# Designing a minibinder against an Escherichia ParB/Sulfiredoxin domain-containing protein

Target sequence: MSEKLKIVYRPLQELSPYAHNAGTHSPEQVAQLVESIKQFGWTNPVLIDEKGEIIAGHGRVMAAEVLKMDSVPVIVLSGLTDDQKRRTAGR

Starting binder: QQKKKEQQEADEIIDDLLDILVELTDIADYLDMIEERLAKQGDGDLVGIVAKIKQIISKIIEIILELIEEYQEVKAQ

Modelled complex:
């Protein structure tokens, strides 16, 4: 197992969503993700940068907020340029 | 110079890997939604198949992340 890919748990309040991503997840999609997490558990960690800004997994973070989870599993991906962060934030 | 060109090429590869990564995370979200719907319908065999697909997607995501880190190390040199 590579030590470069380490899942760690971060408090939900330390994560910063990009406002752009809020428009890509309907309340119905978030509700479905909530039910999936309740039944099957958390599967894919949220990807964040070194500042805690969400690279991918915004819908799961919204679902975690609905579930009132204290922390979520994340992978920290460091070293991205501002353009690279913008590239992922648009999804 | 050649080093600056190689750093730009590494960034282009990282850009493409990030695009793939975002698409894979979207697919994983849809598979979660499909899995929940199939479970509600009582289609347990199909739930198992979707779960196997999700495991494969997670492994591919891990590999993409490893490649991104490798190219970032190339940039840093």
């Amino acid at each position: 197992m590579s030590e470069k890919l380490k899942i760690v748990y971060r408090p939900l309040q330390e994560l910063s969503p990009y406002a752009h991503n809020a428009g890509t997840h309907s309340p119905e999609q978030v509700a479905q993700l909530v039910e999936s997490i309740k039944q099957f558990g958390w599967t894919n960690p949220v990807l964040i940068d070194e500042k805690g800004e969400i690279i991918a997994g915004h819908g799961r973070v919204m679902a975690a907020e609905v579930l009132k989870m204290d922390s979520v599993p994340v992978i920290v991906l460091s070293g991205l340029t501002d353009d690279q962060k913008r590239r992922t934030a648009g999804r | 110079q050649q080093k600056k060109k190689e750093q730009q090429e590494a960034d282009e590869i990282i850009d493409d890997l990030l695009d793939i990564l975002v698409e894979l995370t979207d697919i994983a979200d849809y598979l979660d939604m499909i899995e929940e719907r199939l479970a509600k319908q009582g289609d347990g065999d199909l739930v198992g198949i979707v779960a196997k697909i999700k495991q494969i997607i997670s492994k591919i995501i891990e590999i993409i992340l490893e490649l991104i880190e490798e190219y970032q190390e190339v940039k840093a040199q």

All structures and effects on binding described here are computed, and none has been measured.

## Helix 1 and the surface around target R60

What happens when the starting binder takes D to G at position 29 and E to R at position 36? D29 forms a salt bridge with target R60, and E36 lies against target E35 and S36.

Result: Predicted binding is weaker, so the starting binder remains the template, the best design so far. The mutant cannot be placed reliably on the target, leaving its contacts unknown. Glycine may loosen the helix while removing a salt bridge, but either substitution could be responsible.

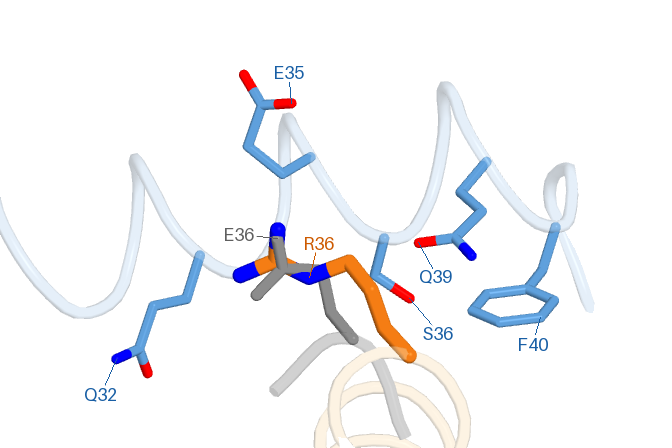
E to R at position 36, old side chain gray and new orange, with target Q32, E35, S36, Q39 and F40 in blue. Here and below, any dashes link polar atoms that lie close in one sampled model; the description keeps to bonds found in a majority of the models.

How does T to D at position 25 fare? The threonine rests against target A56.

Result: This substitution is expected to enhance affinity and enters the template. D25 keeps the A56 contact, hydrogen-bonds to the backbone of target G57 and forms a salt bridge with target R60, which binder D32 relinquishes. Position 25 probably offers a better place for a negative charge beside that arginine.

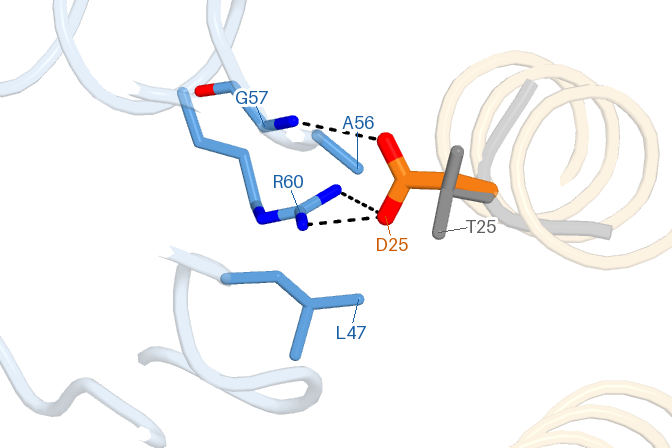
T to D at position 25, with target L47, A56, G57 and R60.

What follows from D to M at position 29 with E to I at position 73? D29 contacts target L33 and pairs with target R60, while E73 only grazes target K4.

Result: Predicted binding is about the same, and the template stays. M29 lies against target H25 and L33, and I73 brushes target M1. Binder D32 regains its bridge to R60, which, with the methionine's packing, may offset the lost charge.

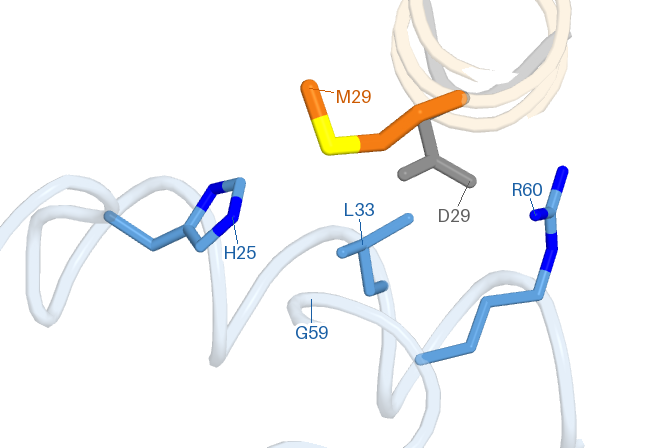
D to M at position 29, with target H25, L33, G59 and R60.

What about D to K at position 25 with I to Y at position 61? D25 engages target A56, G57 and R60, and I61 just reaches target N44.

Result: The pair is predicted to destabilize the complex severely and is dropped. No reliable bound arrangement emerges. Repulsion between lysine and R60 would fit the earlier benefit of aspartate, although the bulky tyrosine may contribute.

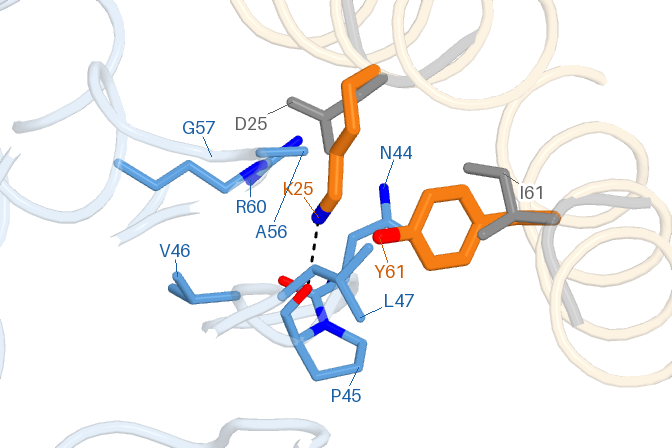
D to K at position 25 and I to Y at position 61, with target N44, P45, V46, L47, A56, G57 and R60.

How does the binder respond to L to F at position 21 and E to R at position 35? L21 touches target L47, and binder E35 touches target F40.

Result: Predicted binding is stronger, and both substitutions are carried forward. F21 spans target L47 and A56, while R35 still meets F40. Binder D32 and K54 gain hydrogen bonds to target T43, though D25 loses its contacts with A56 and G57. The larger ring plausibly fills the nonpolar patch better, but its effect cannot be separated from the arginine's.

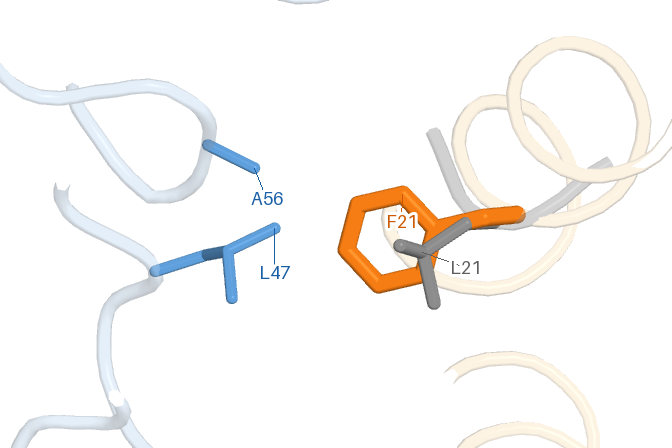
L to F at position 21, with target L47 and A56.

## Helix 2 and the target's N-terminal segment

What is the effect of R to L at position 37 with E to F at position 62? R37 is in marginal contact with target Q32, and E62 lies against target M1.

Result: The mutant is predicted to be tolerated, with no gain, and is not kept. L37 remains at the edge of Q32, and F62 settles against target L5 and I75. Added hydrophobic contact here is apparently not enough to make a difference.

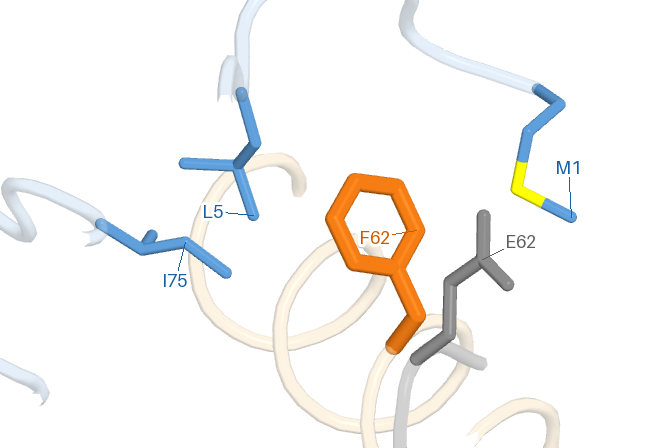
E to F at position 62, with target M1, L5 and I75.

What does E to Q at position 70 do? The glutamate has no lasting contact with the target.

Result: Expected affinity is essentially unchanged, so the template keeps E70. Glutamine finds no partner either, which suggests that this charge lies outside the interface.

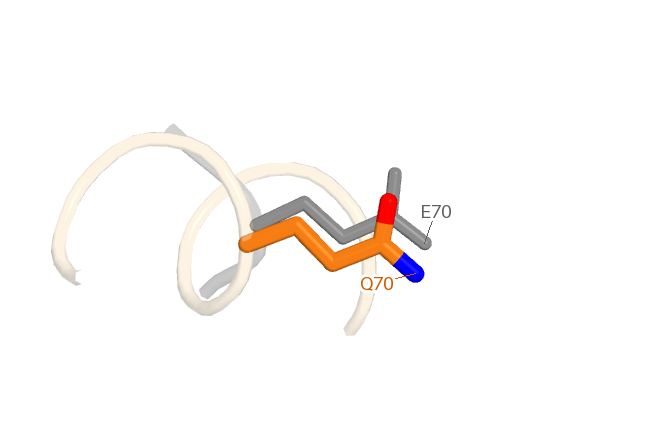
E to Q at position 70, with no target residue near enough to show.

How does E to L at position 66 fare? E66 touches target S2 and hydrogen-bonds to its backbone.

Result: The substitution is expected neither to help nor to hurt, and is left out. L66 shifts to target K4 and L5, and binder E62 and L65 also reach L5. Hydrogen bonds from binder Y30 to target Q29 and binder K54 to target N44 disappear. The new packing may roughly balance the polar losses.

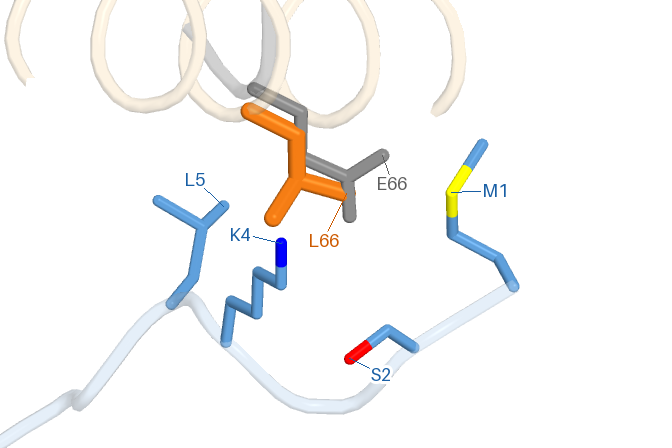
E to L at position 66, with target M1, S2, K4 and L5.

## Contacts along the target's helices and loops

What happens with D to W at position 15? D15 hydrogen-bonds to target Q84 and touches target R87, while sitting near the like charge of target D83.

Result: Tryptophan is expected to reduce affinity, so D15 stays. The ring lies across D83, Q84 and R87 but makes no hydrogen bond to Q84. This polar surface seems to prefer a small hydrogen-bond acceptor to a broad aromatic group, even with another acid nearby.

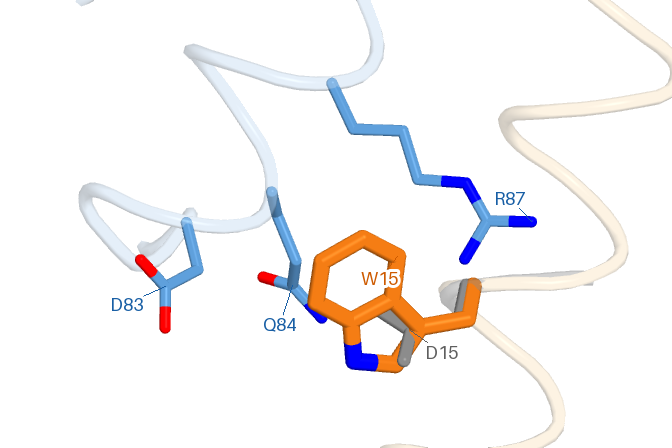
D to W at position 15, with target D83, Q84 and R87.

What comes of combining D to N at position 29, Y to E at position 30 and K to M at position 54? D29 touches target L33 and pairs with target R60. Y30 hydrogen-bonds to target Q29, and K54 to target T43 and N44.

Result: The combination is predicted to be damaging and is discarded. N29 only skims R60, E30 has no stable partner, and M54 scarcely reaches T43. Binder D32 also moves its hydrogen bond from target T43 to S36. Losing several polar interactions together is the likely cause, though no single substitution can be blamed.

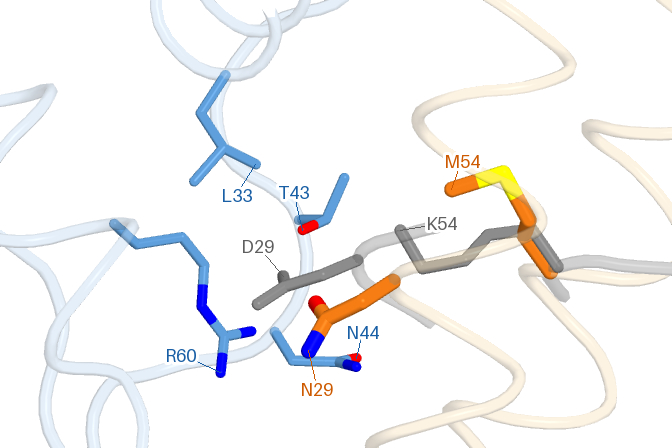
D to N at position 29 and K to M at position 54, with target L33, T43, N44 and R60.

What if E to L at position 66 comes with Q to V at position 72? E66 hydrogen-bonds to the target backbone at S2, and Q72 does so at S78 and G79.

Result: Predicted binding holds about level, and the template is unchanged. L66 meets target L5, V72 rests on G79, and binder I14 and L18 gain contact with target Q84 and L80, respectively. These backbone hydrogen bonds appear to be replaceable by packing.

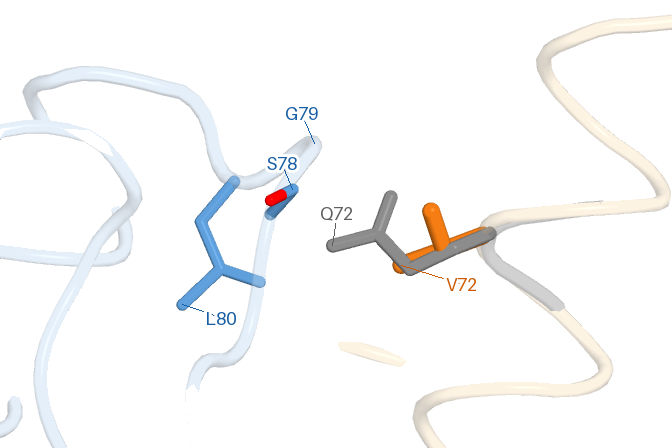
Q to V at position 72, with target S78, G79 and L80.

How does the complex respond to M to H at binder position 33? The methionine nestles among target Q29, Q32 and L33.

Result: Predicted binding is far weaker, and M33 is retained. Histidine touches and hydrogen-bonds to Q32 but loses Q29 and L33, while binder Y30 loses its hydrogen bond to Q29. A rigid, polar ring is probably a poor replacement for a nonpolar chain that reaches the target's leucine.

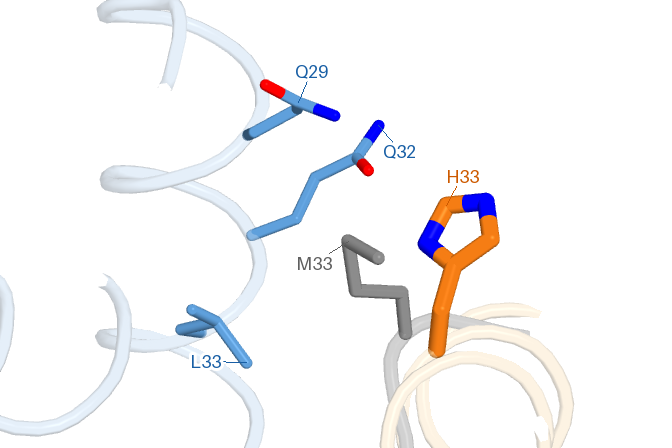
M to H at position 33, with target Q29, Q32 and L33.

What is the effect of K to M at position 40? The lysine makes glancing contact with target E35.

Result: This mutant is predicted to be neutral and is not adopted. Methionine has no persistent target contact, so the lysine's weak contact presumably contributes little.

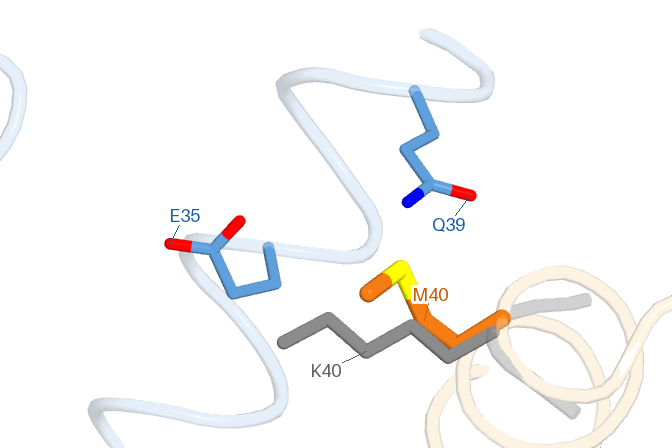
K to M at position 40, with target E35 and Q39.

## Helix 2 against the target's strands

What follows from L to D at position 65 with E to Q at position 66? L65 sits against target L47, and E66 hydrogen-bonds to the backbone of target S2.

Result: The pair is expected to hurt binding greatly and is rejected. D65 makes only faint contact with target L47 and I75, as does Q66 with target E3. Since replacing E66 with leucine is tolerated, the likelier cause is the charge at position 65, which is costly to shield from water beside hydrophobic residues.

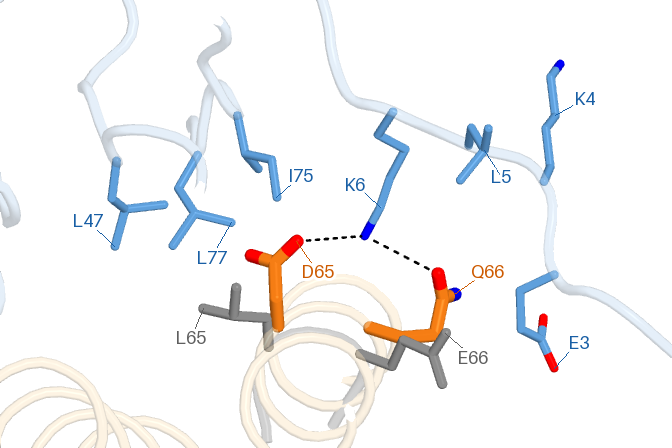
L to D at position 65 and E to Q at position 66, with target E3, K4, L5, K6, L47, I75 and L77.

What about S to Q at position 58 with L to Y at position 65? S58 hydrogen-bonds to target N44, and L65 contacts target L47.

Result: These substitutions are expected to reduce affinity sharply, and neither is kept. Y65 touches target L5, L47, I75 and L77 and hydrogen-bonds to the backbone of target V76. However, Q58 only brushes target L5, N44 and P45, and binder K54 also loses its bond to N44. The larger side chains may shift how helix 2 sits, so a richer set of contacts need not mean a better fit.

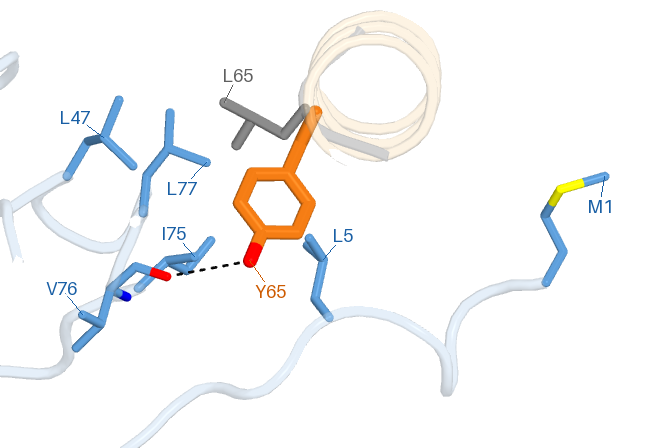
L to Y at position 65, with target M1, L5, L47, I75, V76 and L77.

## Helix 1 beside target R91 and Q32

How does V to L at position 22 fare alongside E to W at position 36? V22 touches target T88 and R91. E36 lies against target S36 and the similarly charged target E35.

Result: The mutant is predicted to stabilize the complex and becomes the template. L22 keeps both contacts and adds a backbone hydrogen bond with R91. W36 covers target Q32, E35 and S36, and binder R37 gains a hydrogen bond to Q32. Relief of charge repulsion and fuller packing may both contribute, with each substitution's share unknown.

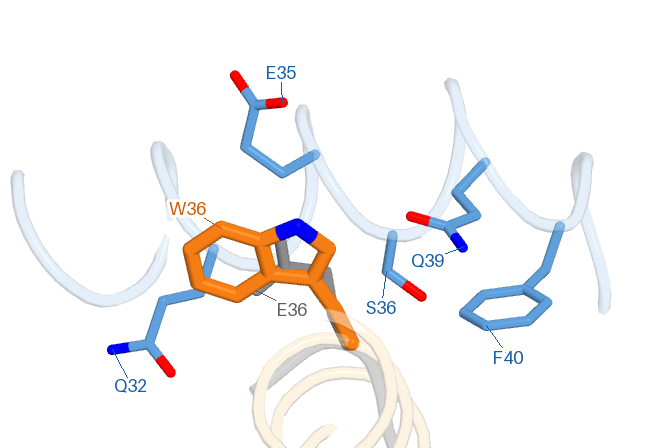
E to W at position 36, with target Q32, E35, S36, Q39 and F40.

What does M to I at position 33 do? In this template, M33 still contacts target Q29, Q32 and L33.

Result: Isoleucine is predicted to be tolerated without benefit, so methionine stays. I33 keeps Q32 and L33, although it loses Q29 and the hydrogen bonds of binder Y30 and R37 lapse. Set beside the histidine mutant, this suggests that nonpolar contact with target L33 matters most here.

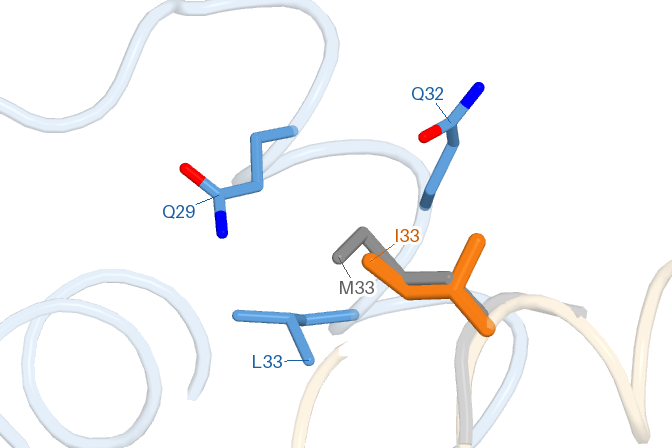
M to I at position 33, with target Q29, Q32 and L33.

## The C-terminal half of helix 2

What happens with E to D at position 23, E to R at position 69 and Q to I at position 72? E23 pairs with target R91, E69 touches target L5, and Q72 hydrogen-bonds to the backbone of target S78 and G79.

Result: The set is predicted to be advantageous, and all three join the template. D23 preserves the salt bridge. R69 keeps L5 and hydrogen-bonds to target S2 and the backbone of target E3, while binder E66 moves to target K4 and L5. I72 trades hydrogen bonds for contact with target L77, G79 and L80. A closer fit to these segments may explain the gain, though no substitution is tested alone.

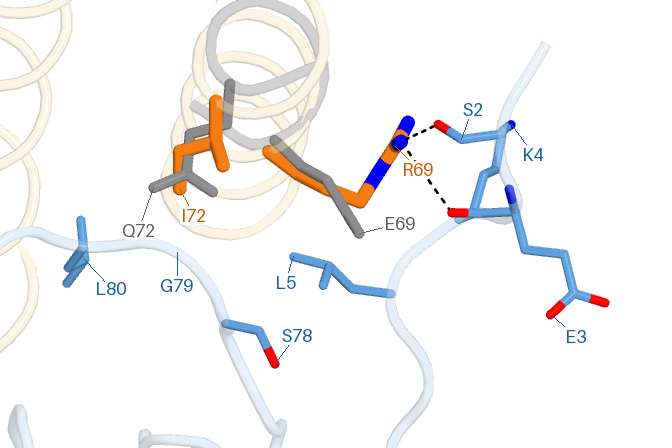
E to R at position 69 and Q to I at position 72, with target S2, E3, K4, L5, S78, G79 and L80.

What is the effect of E to S at position 62 with Y to F at position 71? Neither residue consistently touches the target in this template.

Result: Predicted binding is much the same, and the template stands. S62 and F71 also stay out of regular contact, which probably explains the indifference.

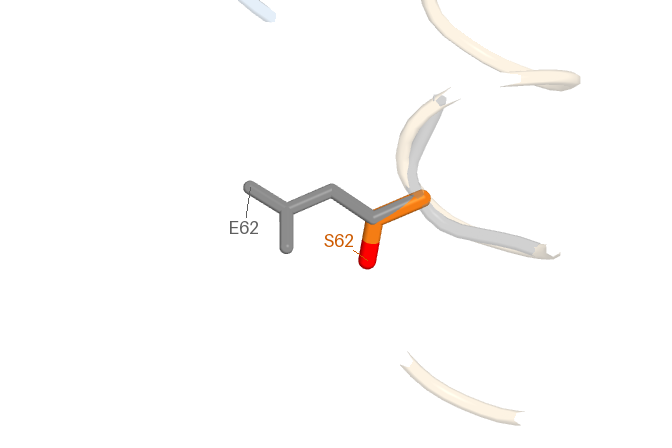
E to S at position 62, with no target residue close enough to show.

## What this target wants from a binder

The best design overall: QQKKKEQQEADEIIDDLLDIFLDLDDIADYLDMIRWRLAKQGDGDLVGIVAKIKQIISKIIEIILELIREYIEVKAQ

Its predicted binding is far stronger than that of the starting binder, and its interface is modelled with confidence. It carries the new residues F21, L22, D23, D25, R35, W36, R69 and I72.

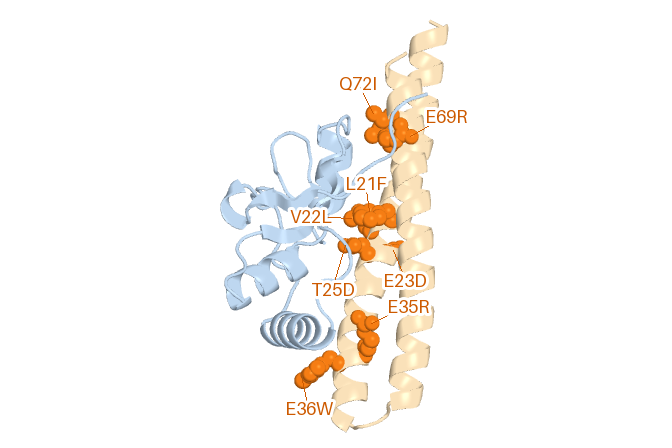
The final complex, with the target pale blue, the binder pale orange and the substituted side chains as orange spheres.

The predictions favor an acidic face on helix 1 that matches the target's arginines: D15 and D19 for R87, D23 and D26 for R91, and D25 and D29 for R60. Single substitutions support aspartate at positions 15 and 25, whereas position 29 can accept methionine.

They also favor nonpolar side chains at particular sites: methionine or isoleucine at position 33 against target L33, and F21 and L65 against target L47. Binder L22 beside target T88, W36 over target Q32 to S36, R69 at the target's N-terminus and I72 near target L77 and L80 extend the interface, although these, like F21 and R35, are supported only in combinations. Binder K54 and S58 supply hydrogen bonds around target T43 and N44.

The predictions disfavor histidine at position 33 and tryptophan at position 15. Combined mutants also argue against a positive charge at position 25, G29 together with R36, an acid at position 65, added bulk at both 58 and 65, and removing the polar contacts of positions 29, 30 and 54 at once. The substitutions tried at peripheral positions 40, 62, 70 and 71 bring no predicted gain.